# Tuning a nanobody against a Dehalobacter histidine kinase

The target is a histidine kinase from Dehalobacter, possibly just one domain of it.

Target sequence: MSCVHDVVIYFEEGSKTQDYKALAVISSLKKIANIIEFYPKDIGSNDHSAEIIKEEGLRIRFSTECNLEKIRKFFFETISPKDFELGTSDH

Starting nanobody, numbered sequentially rather than by an antibody scheme: EVQLVESGGGLVQPGRSLTLSCAASGSISSDDAMGWYRQAPGKQRELVAAILDGRTYYADSVKGRFTISRDNAKNSIYLQMNSLRPEDTALYYCARLSASRNDADYWGQGTQVTVSS

A model of the two together, with the target as the first chain:
Amino acid sequence: MSCVHDVVIYFEEGSKTQDYKALAVISSLKKIANIIEFYPKDIGSNDHSAEIIKEEGLRIRFSTECNLEKIRKFFFETISPKDFELGTSDH
Amino acid sequence: EVQLVESGGGLVQPGRSLTLSCAASGSISSDDAMGWYRQAPGKQRELVAAILDGRTYYADSVKGRFTISRDNAKNSIYLQMNSLRPEDTALYYCARLSASRNDADYWGQGTQVTVSS
Repeated sequence: MSCVHDVVIYFEEGSKTQDYKALAVISSLKKIANIIEFYPKDIGSNDHSAEIIKEEGLRIRFSTECNLEKIRKFFFETISPKDFELGTSDH
Repeated sequence: EVQLVESGGGLVQPGRSLTLSCAASGSISSDDAMGWYRQAPGKQRELVAAILDGRTYYADSVKGRFTISRDNAKNSIYLQMNSLRPEDTALYYCARLSASRNDADYWGQGTQVTVSS
């Protein structure tokens, strides 16, 4: 059974690494989930996306099994961002 | 087991071009974010370029001169380096990017690029 989830991921401040860290997060999440969409969409192509990530975080909508504890553990242990906000979306 | 094998380094004159290649094996797939890092003597290792699903990232120092590309059929990653400068002299590493604390979880042994008259 699959559920749709939303996450906002915040990275360490003061780093120019937000763009490529965002790509790495997407890559890691694809191993356990189907990525539905993410924001900003133009990651890696310009400075605008890096500014959005710094101010608003990286936002990802994805589907995977309906197990919020397992998903929370994945973000906490595997990705280990500065902070994240995880929720379940209605379709 | 994952292996990353770089090739294509060498000694070149300023203004010339080189192409670096990285052959990946094991469990690395097109879903993995890959990148090229470099480390000059006495400096910290820095990400030069990265690629995932056709999306590319470049460090400011190489934008417009370097191009990363990927051939999924050959499971290989390339770095085309044009208009080379002495400050591009470094050991270049192919790597798989990681979302964790470390920037990458698999590294090649590196290939030396030396740009000198």

All structures and binding effects described here are computed, not measured.

## 1. D31Q, R96Q and L97V

Together, D31Q, R96Q and L97V are predicted to weaken binding. In the starting nanobody, D31 in CDR1 forms a salt bridge with target K30, while in CDR3, R96 lies near the like-charged target K31 and L97 rests against target Y20. The glutamines remove both an attraction and a possible repulsion, and valine has a shorter reach than leucine. The variant cannot be placed reliably on the target, so the cause stays open.

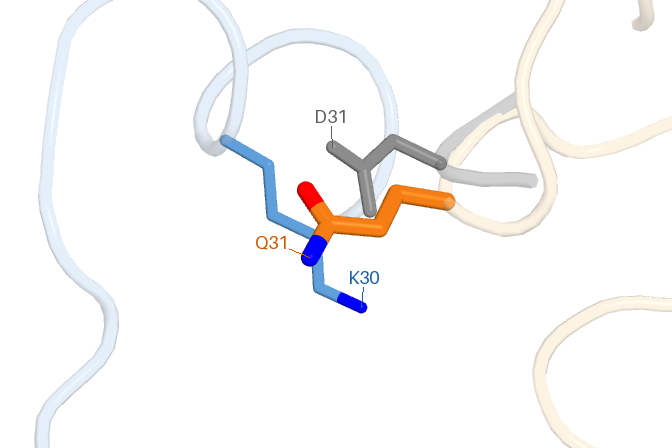
D31Q beside target K30, with the old side chain gray, the new one orange and target residues blue. In every panel, a dashed line is a polar contact in that particular model; a bond that most other predictions lack is treated as absent in the text.

## 2. R55I, A99V and D103T

With R55I, A99V and D103T, predicted binding is essentially unchanged, so the starting design remains the running best. In CDR2, I55 keeps arginine's contacts with target L23 and F38, trading a hydrogen bond to the target K41 backbone for packing against target I43. V99 meets the same target residues as alanine: A24, V25 and I79. T103 hydrogen-bonds to target Y20 through its backbone. Binder Y57 and S100 each lose a contact, so gains and losses may cancel.

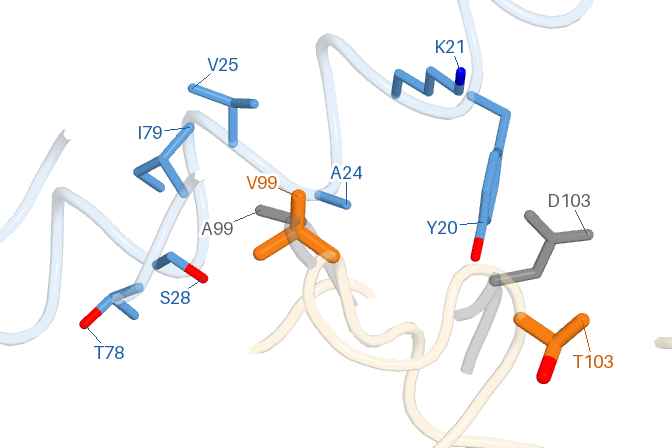
A99V and D103T near target Y20, K21, A24, V25 and I79.

## 3. L52F, A99W and S100F

The combination L52F, A99W and S100F is predicted to weaken binding greatly. Binder L52 normally nestles against target L23, I26 and S27, A99 fits against the same helix, and the S100 backbone hydrogen-bonds to target K21. No credible bound arrangement emerges, perhaps because three aromatic rings need more room than this surface offers.

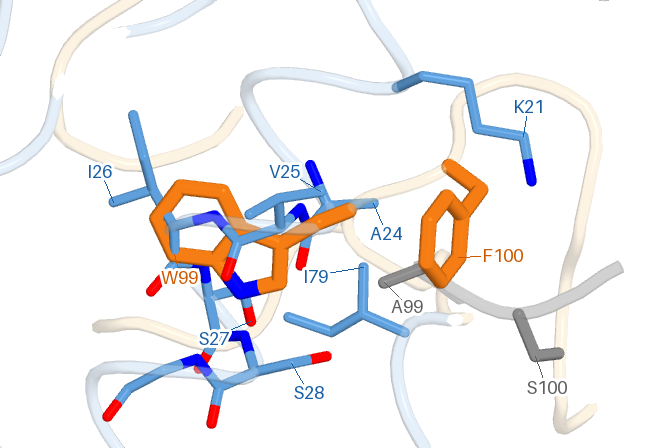
A99W and S100F laid onto the earlier design's pose, near target K21, A24, V25 and I79.

## 4. A33M, L97I and S98T

A33M, L97I and S98T are predicted to strengthen binding, and this variant becomes the running best. In CDR1, M33 keeps alanine's backbone hydrogen bond to target S27 and adds packing against target Y20, L23 and A24. I97 gives up leucine's contact with target Y20 and, like T98, only grazes target A24. Methionine's flexible, nonpolar chain lying along the helix is a plausible source of the gain, though no variant isolates it.

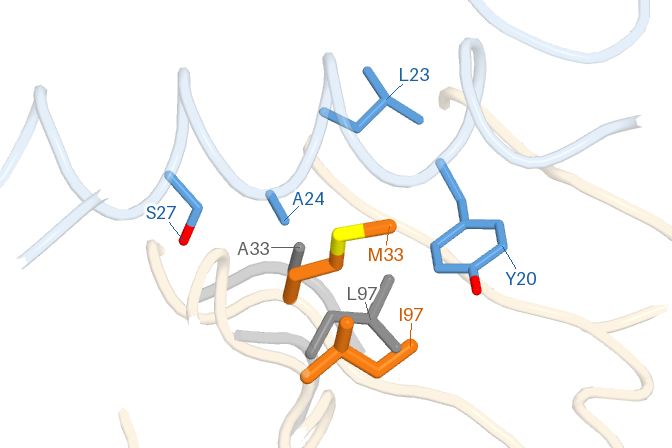
A33M and L97I with target Y20, L23, A24 and S27.

## 5. I97Y, S100F and R101N

Adding I97Y, S100F and R101N is predicted to weaken binding sharply. Y97 reaches target Y20, but F100 only skims the surface and N101 makes no lasting contact. Meanwhile, binder A99 loses its packing against target A24 and V25, suggesting that the new rings shift CDR3 away from a close fit.

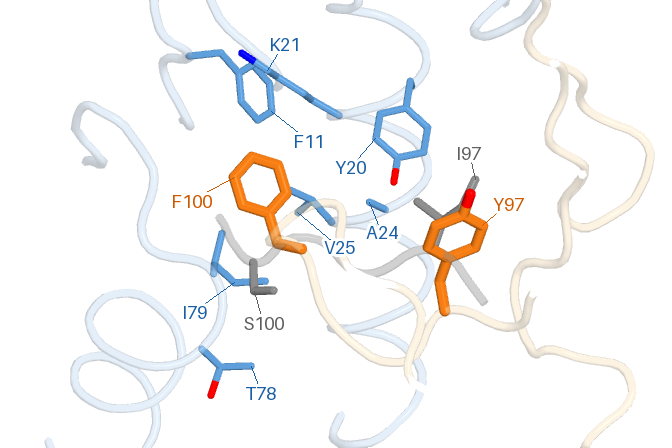
S100F and I97Y near target Y20, K21, A24, V25, T78 and I79.

## 6. M33F, L52G and S100R

The variant with M33F, L52G and S100R is predicted to weaken binding severely. Binder M33 and L52 cover adjoining parts of the target helix, both touching its L23. Phenylalanine is more rigid than methionine, and glycine removes leucine's side chain entirely. Either could disrupt that cover, but the modelled complex is too uncertain to tell.

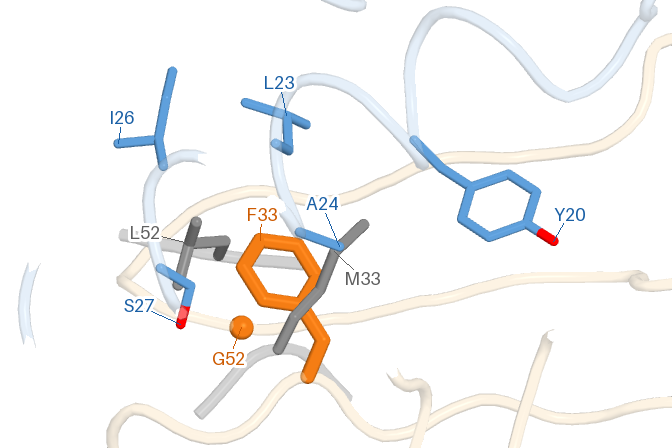
M33F and L52G with target Y20, L23, A24, I26 and S27.

## 7. M33N, Y57E and S100L

For M33N, Y57E and S100L, the prediction is much weaker binding. In the running best, M33 and Y57 both lean on target Y20. Polar asparagine and charged glutamate probably suit this nonpolar packing poorly, although there is no dependable structure to confirm it.

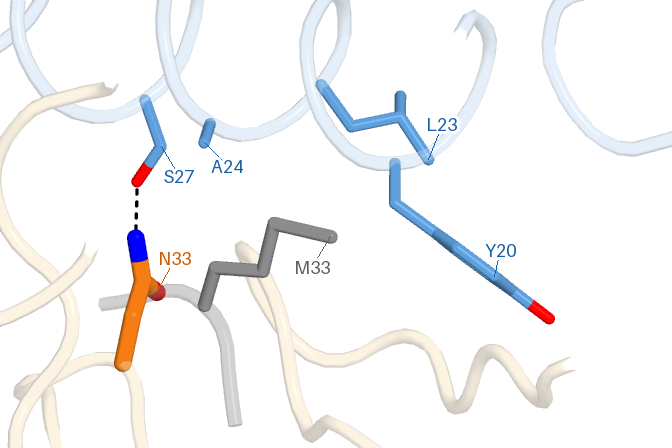
M33N with target Y20, L23, A24 and S27.

## 8. M33L, T98S and D103G

M33L, T98S and D103G leave predicted binding about level and are not kept. L33 loses target Y20 but retains target L23, A24 and the hydrogen bond to S27. S98 brushes target A24 as threonine does. G103 gives up a salt bridge to target K21, while another forms between binder K63 and target D47. Leucine appears to be a workable substitute for methionine.

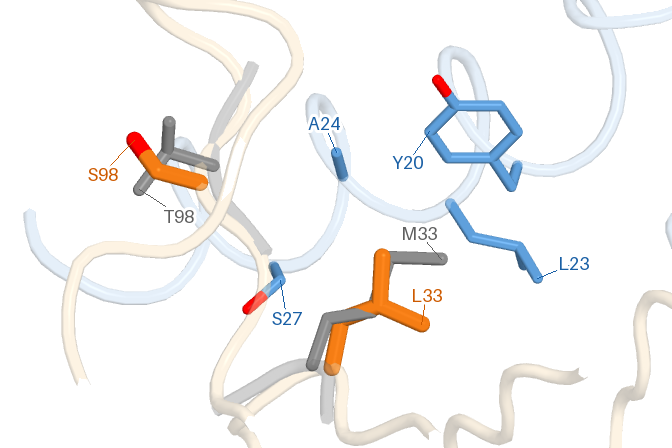
M33L and T98S with target Y20, L23, A24 and S27.

## 9. M33L, R55S and Y57S

Combining M33L, R55S and Y57S makes little predicted difference to binding, and the running best stands. L33 behaves as before. S55 still touches target L23 but loses target F38 and arginine's hydrogen bonds to the target backbone. S57 stays against target Y20 and adds a hydrogen bond to target D19, which may compensate.

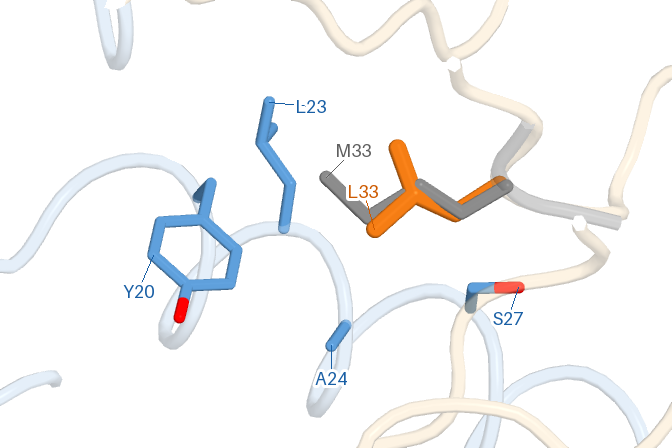
M33L with target Y20, L23, A24 and S27.

## 10. L52I, T98L and D103T

L52I, T98L and D103T are predicted to weaken binding substantially, with no trustworthy placement on the target. D103T is tolerated in variant 2, which points toward the other mutations. Isoleucine branches closer to the backbone than leucine and may fit poorly against target L23, I26 and S27. Alternatively, L98 may crowd CDR3 near target A24.

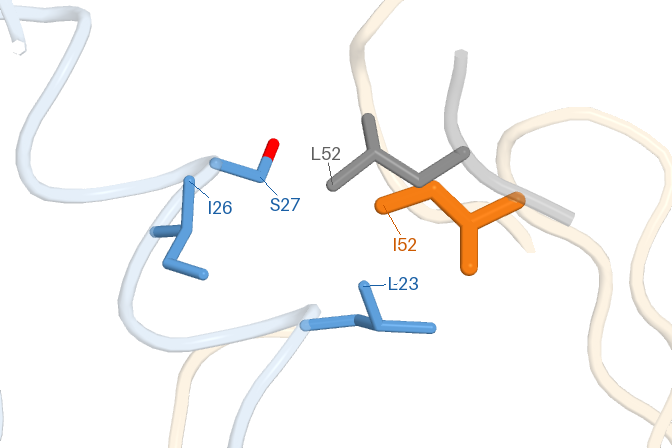
L52I with target L23, I26 and S27.

## 11. M33V, R55S and I97L

Predicted binding weakens with M33V, R55S and I97L. V33 loses target Y20 and the hydrogen bond to target S27, and binder L52 also loses contact with that serine. S55 no longer reaches target F38, though L97 regains target Y20. Since R55S is tolerated in variant 9, a looser fit around binder position 33 is a reasonable suspect.

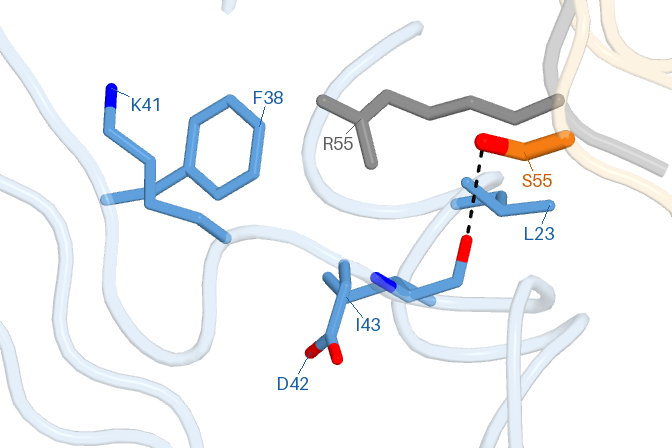
R55S with target L23, F38, K41, D42 and I43.

## 12. M33F, T98Q and A99L

Introducing M33F, T98Q and A99L is predicted to weaken binding. F33 touches the same nonpolar patch as methionine but lacks the backbone hydrogen bond to target S27. Q98 has no stable partner, and L99 keeps target A24 while losing V25 and I79. The larger side chains may hold the loops away from the helix.

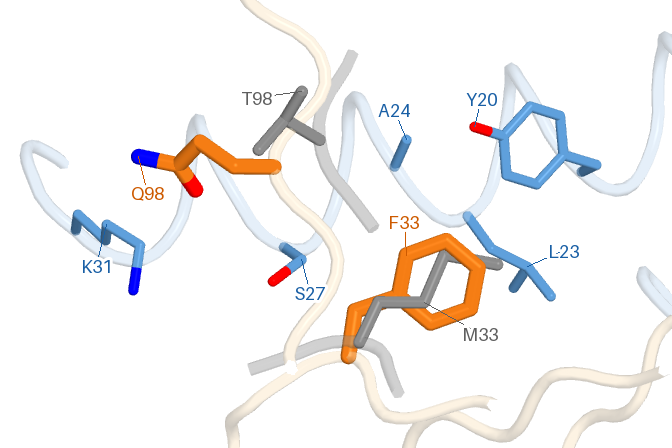
M33F and T98Q with target Y20, L23, A24, S27 and K31.

## 13. D31S, D32Y and R55G

With D31S, D32Y and R55G, binding is predicted to weaken markedly. In the running best, the D31 backbone hydrogen-bonds to target S27, D32 pairs with target K31, and R55 lies against target L23 and F38. The new contacts cannot be resolved, but removing two acids near the target's lysines, along with a packing side chain, is likely costly.

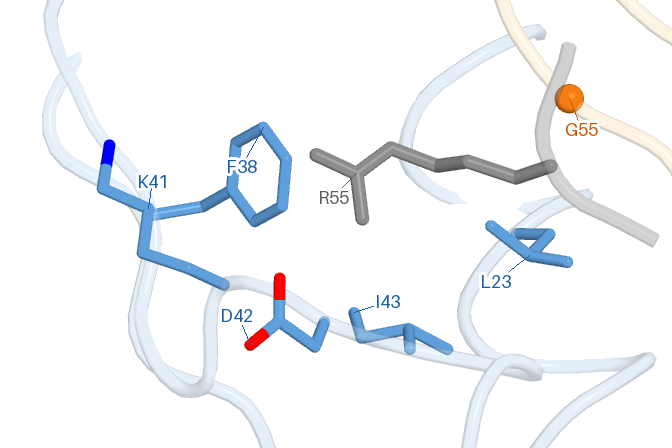
R55G with target L23, F38, K41, D42 and I43.

## 14. M33Y, R55D and R101Y

M33Y, R55D and R101Y bring a large predicted weakening of binding. Binder R101 has only a glancing contact with target S80 to lose. Y33 may be too bulky for the helix face, and D55 would put a short, charged side chain beside nonpolar target L23 and F38. Without a reliable complex, both ideas remain conjecture.

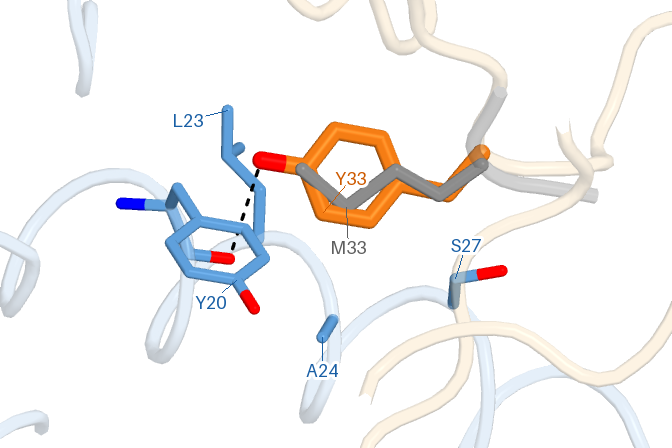
M33Y with target Y20, L23, A24 and S27.

## 15. D31E, T56N and A99K

The mutations D31E, T56N and A99K are predicted to weaken binding greatly, and no clear binding geometry is found. E31 preserves the negative charge, but N56 may disturb threonine's hydrogen bonds with target S45. K99 would bring a long, charged chain to where alanine fits against nonpolar target A24, V25 and I79, a likely mismatch.

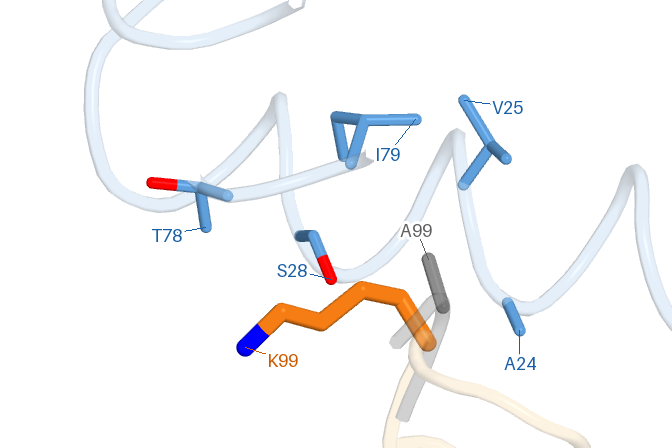
A99K with target A24, V25, S28, T78 and I79.

## 16. R55M, Y57I and D103T

Together, R55M, Y57I and D103T are predicted to strengthen binding, giving a new running best. M55 gives up arginine's hydrogen bonds but lies against target L23, F38, D42 and I43. I57 touches target D19 and L23 as well as Y20. T103 loses the salt bridge to target K21 and binder A99 loses target I79, while framework Y37 gains a hydrogen bond to target Y20. Broader nonpolar packing by CDR2 probably outweighs the losses, though the mutations cannot be credited separately.

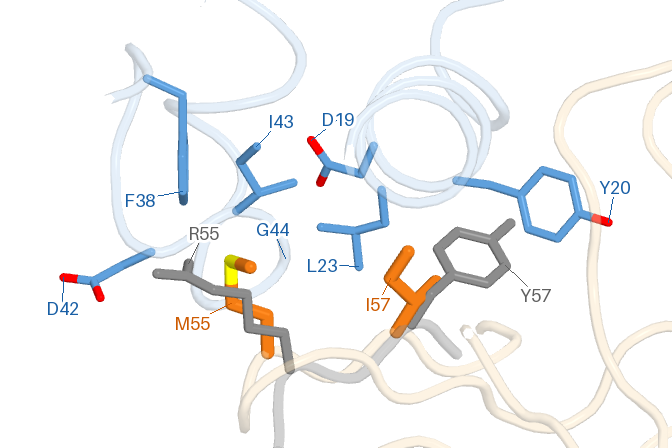
R55M and Y57I with target D19, Y20, L23, F38, D42 and I43.

## What this target wants from a binder

The best design overall is variant 16, carrying A33M, R55M, Y57I, L97I, S98T and D103T. It is predicted to bind much more strongly than the start, with moderate confidence in its modelled interface.

Final sequence: EVQLVESGGGLVQPGRSLTLSCAASGSISSDDMMGWYRQAPGKQRELVAAILDGMTIYADSVKGRFTISRDNAKNSIYLQMNSLRPEDTALYYCARITASRNTADYWGQGTQVTVSS

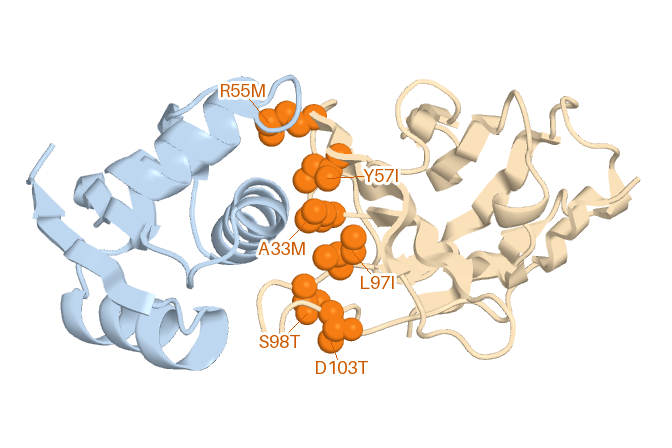
The final complex, with the target pale blue, the binder pale orange and side chains that differ from the start as orange spheres.

The predictions favor close, nonpolar cover of the target helix from Y20 to S27. On the binder, that means methionine or leucine at 33 with its backbone hydrogen bond intact, leucine at 52, and a small residue, alanine or valine, at 99. Methionine at 55 and isoleucine at 57 extend the cover toward target F38, I43 and D19, although serines there are tolerated in one combination. Acidic binder residues at 31, 32 and 53 complement target K30 and K31, whereas the acid at binder position 103 appears dispensable.

The predictions disfavor variants with aromatics, asparagine or valine at binder position 33, replacements for L52, bulky residues at 98 to 100, or loss of the CDR1 acids. Because every variant changes three residues at once, these preferences are inferences from combinations.